# Reading a minibinder's interface with VSAL_I2591

Target, the UPF0231 protein VSAL_I2591 from Aliivibrio salmonicida: MDYEFKKNTLDGTYHANFSMGHEAMGRWLVEDVAKDTELLAELYKQIAAVKNTQDEWKLSGKVMTLVLTDQEVIVQENALFENSEEEFEEDIHIYDDECISVCGLEDFETMLQSWEAFIRRF

Starting binder, 67 residues: QEEVNGVITFRARADSPAMRLQERLMRLARRLGLRTLAAFRFVRSIVRRFRRRRKAARQGIELPPDQ

This is the structural model for those sequences.
Amino acid sequence: MDYEFKKNTLDGTYHANFSMGHEAMGRWLVEDVAKDTELLAELYKQIAAVKNTQDEWKLSGKVMTLVLTDQEVIVQENALFENSEEEFEEDIHIYDDECISVCGLEDFETMLQSWEAFIRRF
Amino acid sequence: QEEVNGVITFRARADSPAMRLQERLMRLARRLGLRTLAAFRFVRSIVRRFRRRRKAARQGIELPPDQ
């Protein structure tokens, strides 16, 4: 999973470009985490808490919902699920890279550390 | 000046063996035109099994077993 973090120094906005299949992770990071250092601290705590367990931790953000488990981390779009009663079965729905991203817990932790280092420096 | 037009750019990666497998399988599925959630869930299930097997192997080689 490759990622590129950007800051526009003129207006102070952050942007992220993630490799194929991980755009939802980038949107979640910029829009729901941003510079929220308290959320970052909670995320690290919950990452440690789910390790080597069968526990699940879920966070519903403004744009995306995050699910943490020992095996994987899922980010998926809130708007998709807010309209779910009108949608067809999941199995026939066309996959959109902007709607869902999945990675391992170790890759997620690595990405968060990179983001924290970036926002702390810039 | 740290960047063109006042934009700072930082590039990095997270590249576990499971992530490399996932991205190869996702690229293959796209080449075959398989863009359904069923295809995506299938790739995800393969990668989850791979990740679990790797974790079990590491714990089996290391000293104390862990569930």

The binder's second strand pairs with the target's N-terminal strand. Its first helix lies by target H22 and C103, while its second covers target Y95, I100 and V102 and offers positive charges to nearby acids. Nothing here is measured: structures and effects on binding are all a model's predictions.

## 1. Position 1

Q: What does Q to P at position 1, the binder's tip, do?

A: Predicted affinity is about the same, so the start remains the running best. Proline rests against target F122, where glutamine has no lasting contact, but binder R41 loses a salt bridge.

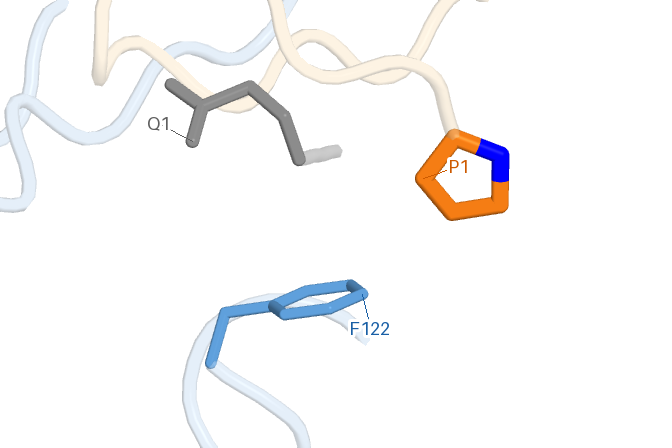
Q to P at position 1 near target F122, with the old binder overlaid on the new pose, old side chain gray, new orange and target blue. Dashes in these pictures mark polar contacts in a single prediction; the text follows the consensus of the predictions, so the two can differ.

## 2. Positions 10 and 37

Q: What about F to Y at position 10 with L to F at position 37?

A: Predicted affinity hardly moves, and neither is kept. On the strand, tyrosine preserves the contacts with target F5 and F118. On the second helix, phenylalanine leaves target E90 and reaches L80, I94 and C99, without evident benefit.

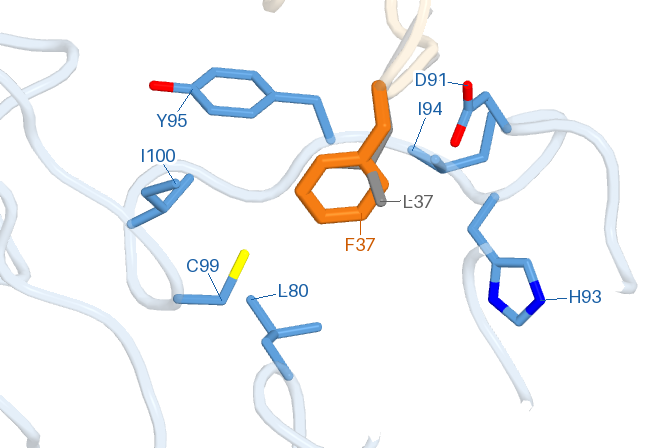
L to F at position 37 among target L80, H93, I94 and Y95.

## 3. Position 40

Q: How does F to L at position 40, in the second helix, fare?

A: Predicted affinity is slightly higher, making this the running best. Leucine keeps target Y95 and I100 and gives up V102, which binder R44 now touches. A smaller hydrophobic side chain may fit this patch more comfortably.

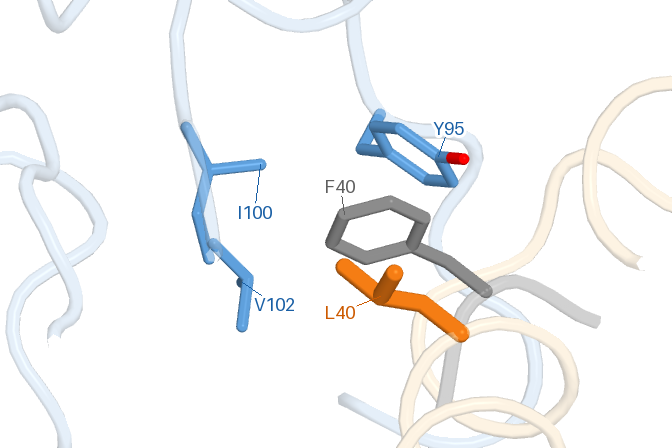
F to L at position 40 beside target Y95, I100 and V102.

## 4. Positions 13, 14, 16 and 55

Q: What follows from R to L at position 13, A to N at 14, S to Y at 16 and K to R at 55?

A: Predicted affinity is far lower, and the variant is dropped. The old residues make salt bridges to target D2 and D70 and sit closely against D107. Larger side chains might crowd D107, but no reliable pose emerges and no single replacement can be blamed.

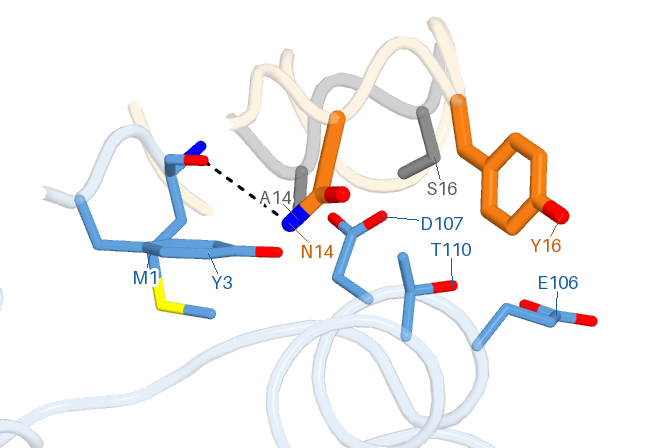
A to N at position 14 and S to Y at 16 near target M1, E106 and D107.

## 5. Position 19

Q: Does M to Q at position 19, in the first helix, matter?

A: Predicted affinity is essentially unchanged, so methionine stays. Glutamine trades contact with target M1 and H22 for a hydrogen bond to the G104 backbone, perhaps an even exchange.

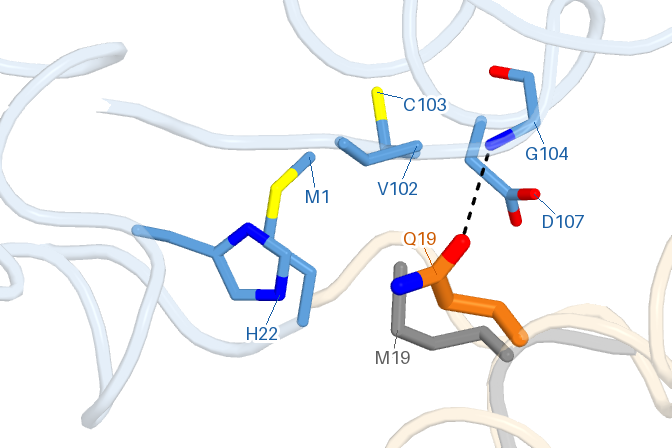
M to Q at position 19 near target M1, H22 and G104.

## 6. Positions 3, 8, 9 and 10

Q: What comes of E to L at position 3, I to E at 8, T to Y at 9 and F to N at 10?

A: The variant has far lower predicted affinity and is discarded. It cannot be placed with confidence. Binder I8 and F10 normally cover target F122, F5 and F118, so polar replacements plausibly suit these rings poorly, though none is isolated here.

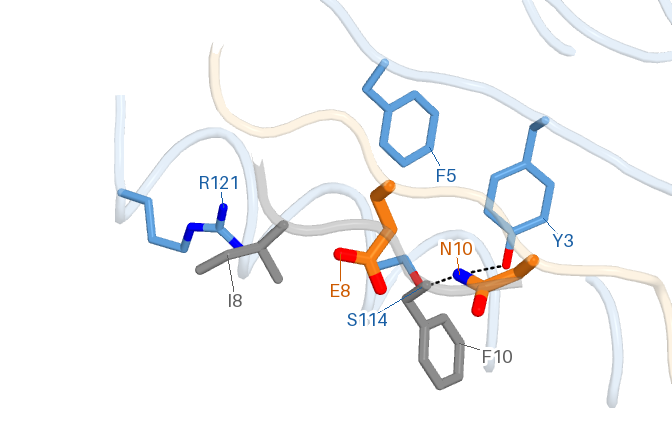
I to E at position 8 and F to N at 10 near target Y3, F5 and R121, with the old binder overlaid on the new pose.

## 7. Position 36

Q: And T to S at position 36, in the loop between the helices?

A: Predicted affinity holds level, and threonine stays. Lacking the methyl group, serine loses contact with target I92 and only brushes its neighbours, suggesting that this contact contributes little.

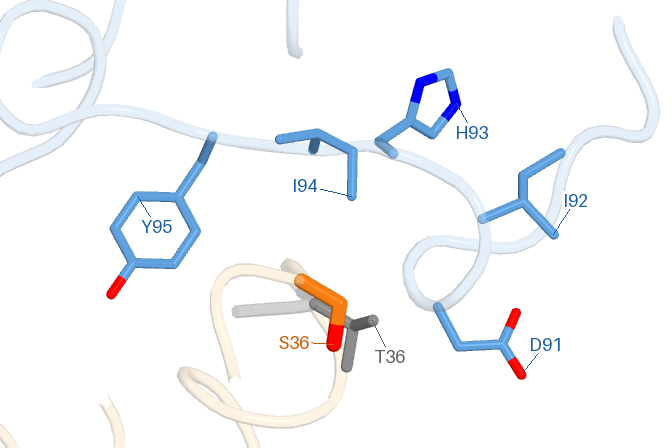
T to S at position 36 beside target D91 through Y95.

## 8. Positions 12 and 23

Q: What happens with A to G at position 12 and E to D at 23?

A: Little changes in predicted affinity, and neither is adopted. Glycine loses side-chain contact with target Y3 but keeps the backbone pairing. In the first helix, the shorter aspartate loses a hydrogen bond to target M1.

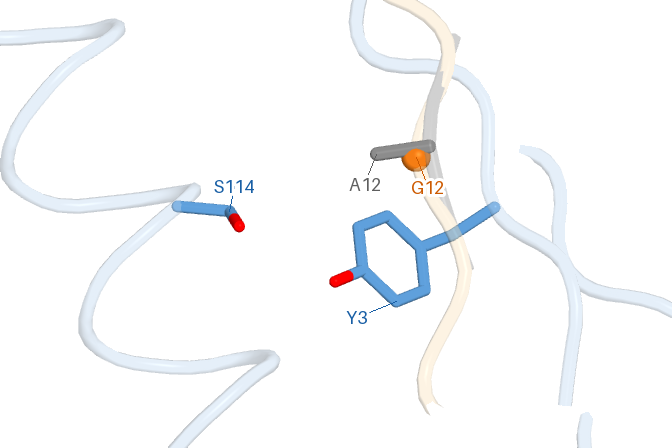
A to G at position 12 near target Y3 and S114.

## 9. Positions 8, 19, 32 and 37

Q: How about I to V at position 8, M to Q at 19, L to R at 32 and L to F at 37?

A: Predicted affinity is similar, so the running best stands. Valine still touches target F122, glutamine again bonds to G104, and arginine finds no steady partner. Phenylalanine reaches target I100 but loses the backbone bond to H93.

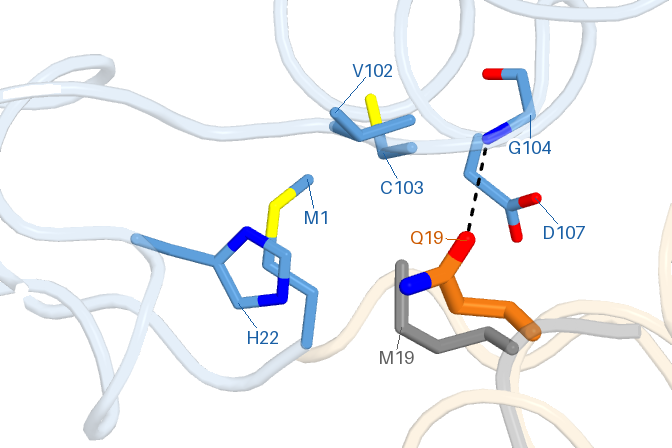
M to Q at position 19 near target C103, G104 and D107.

## 10. Position 10

Q: What does F to L at position 10 do alone?

A: It leaves predicted affinity about level and is set aside. Leucine keeps the strand pairing and both target contacts, F5 and F118, so an aromatic ring seems unnecessary.

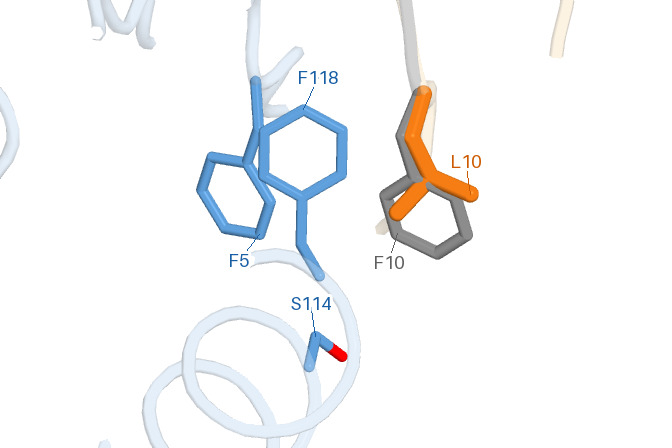
F to L at position 10 beside target F5 and F118.

## 11. Positions 8, 12, 19 and 59

Q: What results from I to E at position 8, A to G at 12, M to E at 19 and Q to N at 59?

A: No clear shift in predicted affinity appears, and nothing is kept. Binder E8 and G12 maintain their strand pairing, while N59 lacks a steady contact. Binder E19 hydrogen-bonds to target H22 but approaches the like-charged D107, effects that may cancel.

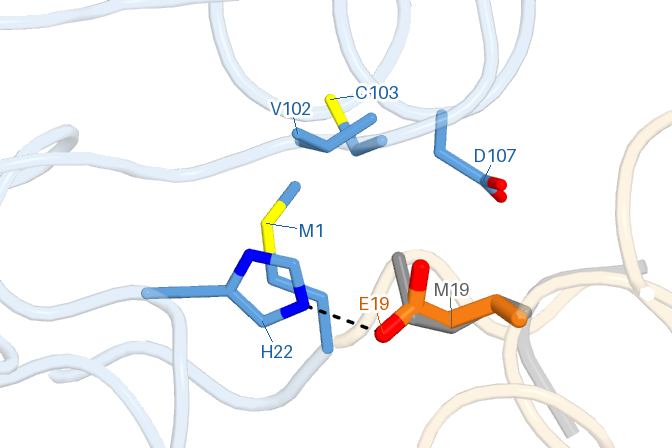
M to E at position 19 near target H22 and D107.

## 12. Positions 1 and 19

Q: What if Q to P at position 1 joins M to Q at 19?

A: The pair gives slightly higher predicted affinity and becomes the running best. Proline touches target F122, as the glutamine it replaces now does, and binder Q19 again swaps target M1 and H22 for G104. Each is neutral in its earlier solo test, and the contacts do not explain the gain.

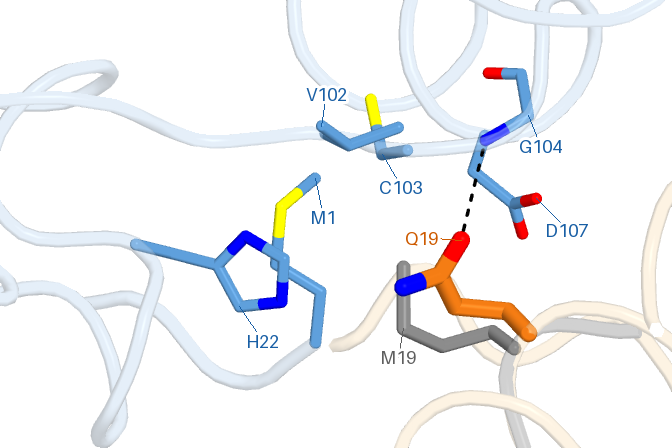
M to Q at position 19 among target M1, H22, C103 and G104.

## 13. Positions 10 and 12

Q: How do F to L at position 10 and A to G at 12 behave together?

A: Predicted affinity stays put, as does the running best. Side-chain contacts with target F5 and Y3 disappear, but both backbone bonds and the contact with target F118 survive.

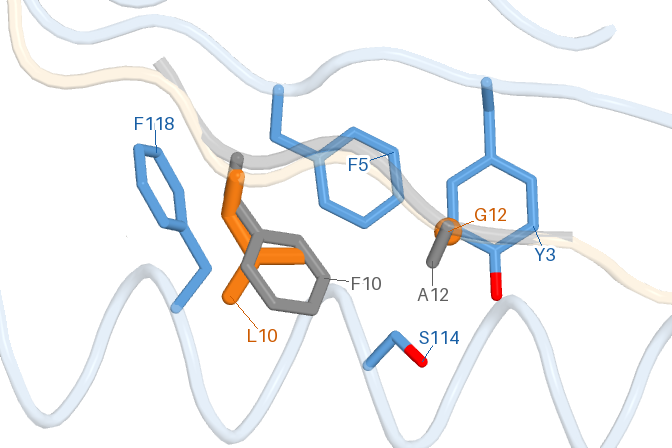
F to L at position 10 and A to G at 12 beside target Y3, F5 and F118.

## 14. Position 40

Q: What does L to Y at position 40 bring?

A: Predicted affinity is lower, so leucine remains. Tyrosine exchanges target Y95 for V102, and binder R35 loses its backbone bond to Y95. The bulky, polar-tipped ring may disturb the seating of the neighbouring loop.

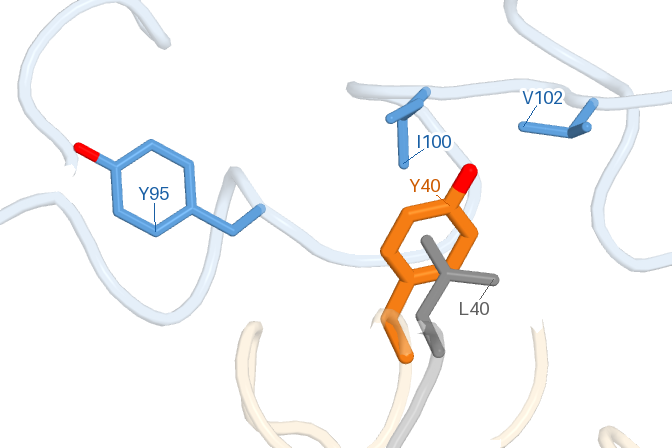
L to Y at position 40 beside target Y95, I100 and V102.

## 15. Positions 10, 12, 16 and 48

Q: What about F to L at position 10, A to G at 12, S to T at 16 and R to A at 48?

A: Predicted affinity is higher, and all four enter the running best. In the loop, threonine leaves target E106 and settles against D107, retaining the hydrogen bonds there. Alanine gives up the second helix's salt bridge from position 48 to target E72. The first two replacements are neutral in variant 13, so the last two probably contribute, though their shares are unknown.

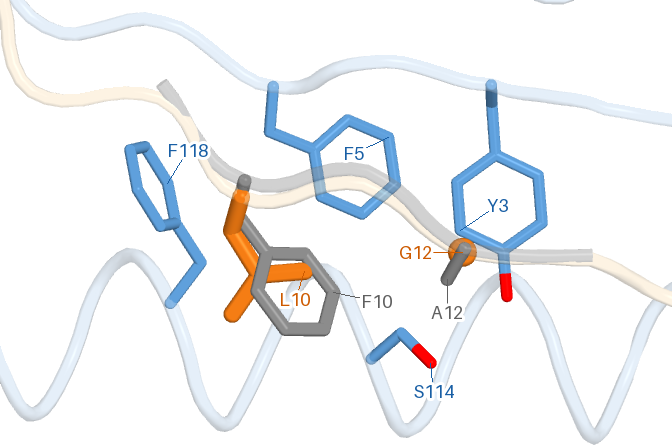
F to L at position 10 and A to G at 12 near target Y3, F5 and F118.

## 16. Positions 4, 23, 30 and 37

Q: What follows from V to R at position 4, E to D at 23, R to H at 30 and L to F at 37?

A: Predicted affinity is much the same, and none is retained. Arginine has no stable contact, and aspartate keeps the bond to target H22 while adding M1. Histidine loses the salt bridge to target D97, possibly offsetting phenylalanine's added contacts with L80 and I100.

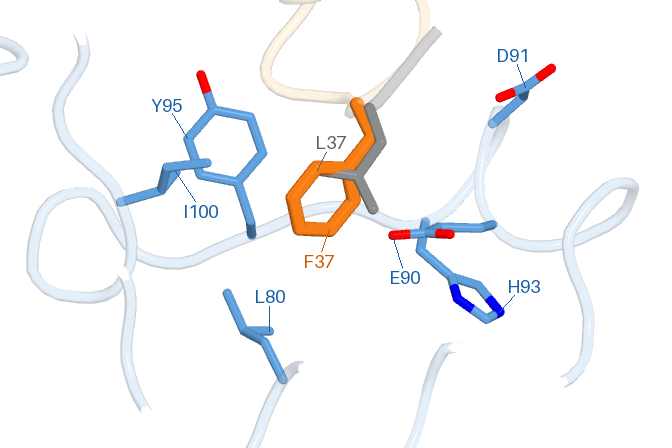
L to F at position 37 among target L80, H93, Y95 and I100.

## What this target wants

The overall best is variant 15, with far higher predicted affinity than the start: PEEVNGVITLRGRADTPAQRLQERLMRLARRLGLRTLAALRFVRSIVARFRRRRKAARQGIELPPDQ

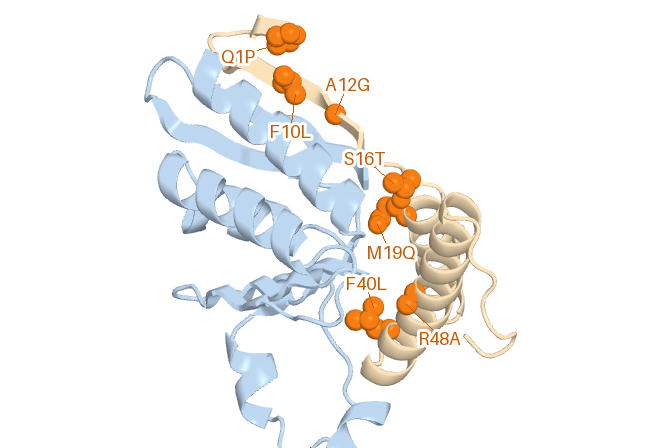
The final complex, with the target pale blue, the binder pale orange and side chains that differ from the start as orange spheres.

The predictions favor backbone pairing from binder positions 6 to 14, with a hydrophobic residue at 10 facing target F118, a small one at 12, and arginines at 11 and 13 opposite target E4 and D2. Near target D107 they favor keeping alanine at 14 and a small hydroxyl side chain at 16. Glutamine at 19 appears to help slightly when paired with proline at 1.

Around target Y95, they accept leucine or phenylalanine at binder position 37 but prefer leucine to either ring tried at 40. Binder R30, R41, R44 and K55 meet target acids, while the charge at 48 seems dispensable.

The predictions argue against tyrosine at 40, and against the combined replacements that make both 8 and 10 polar or enlarge both 14 and 16.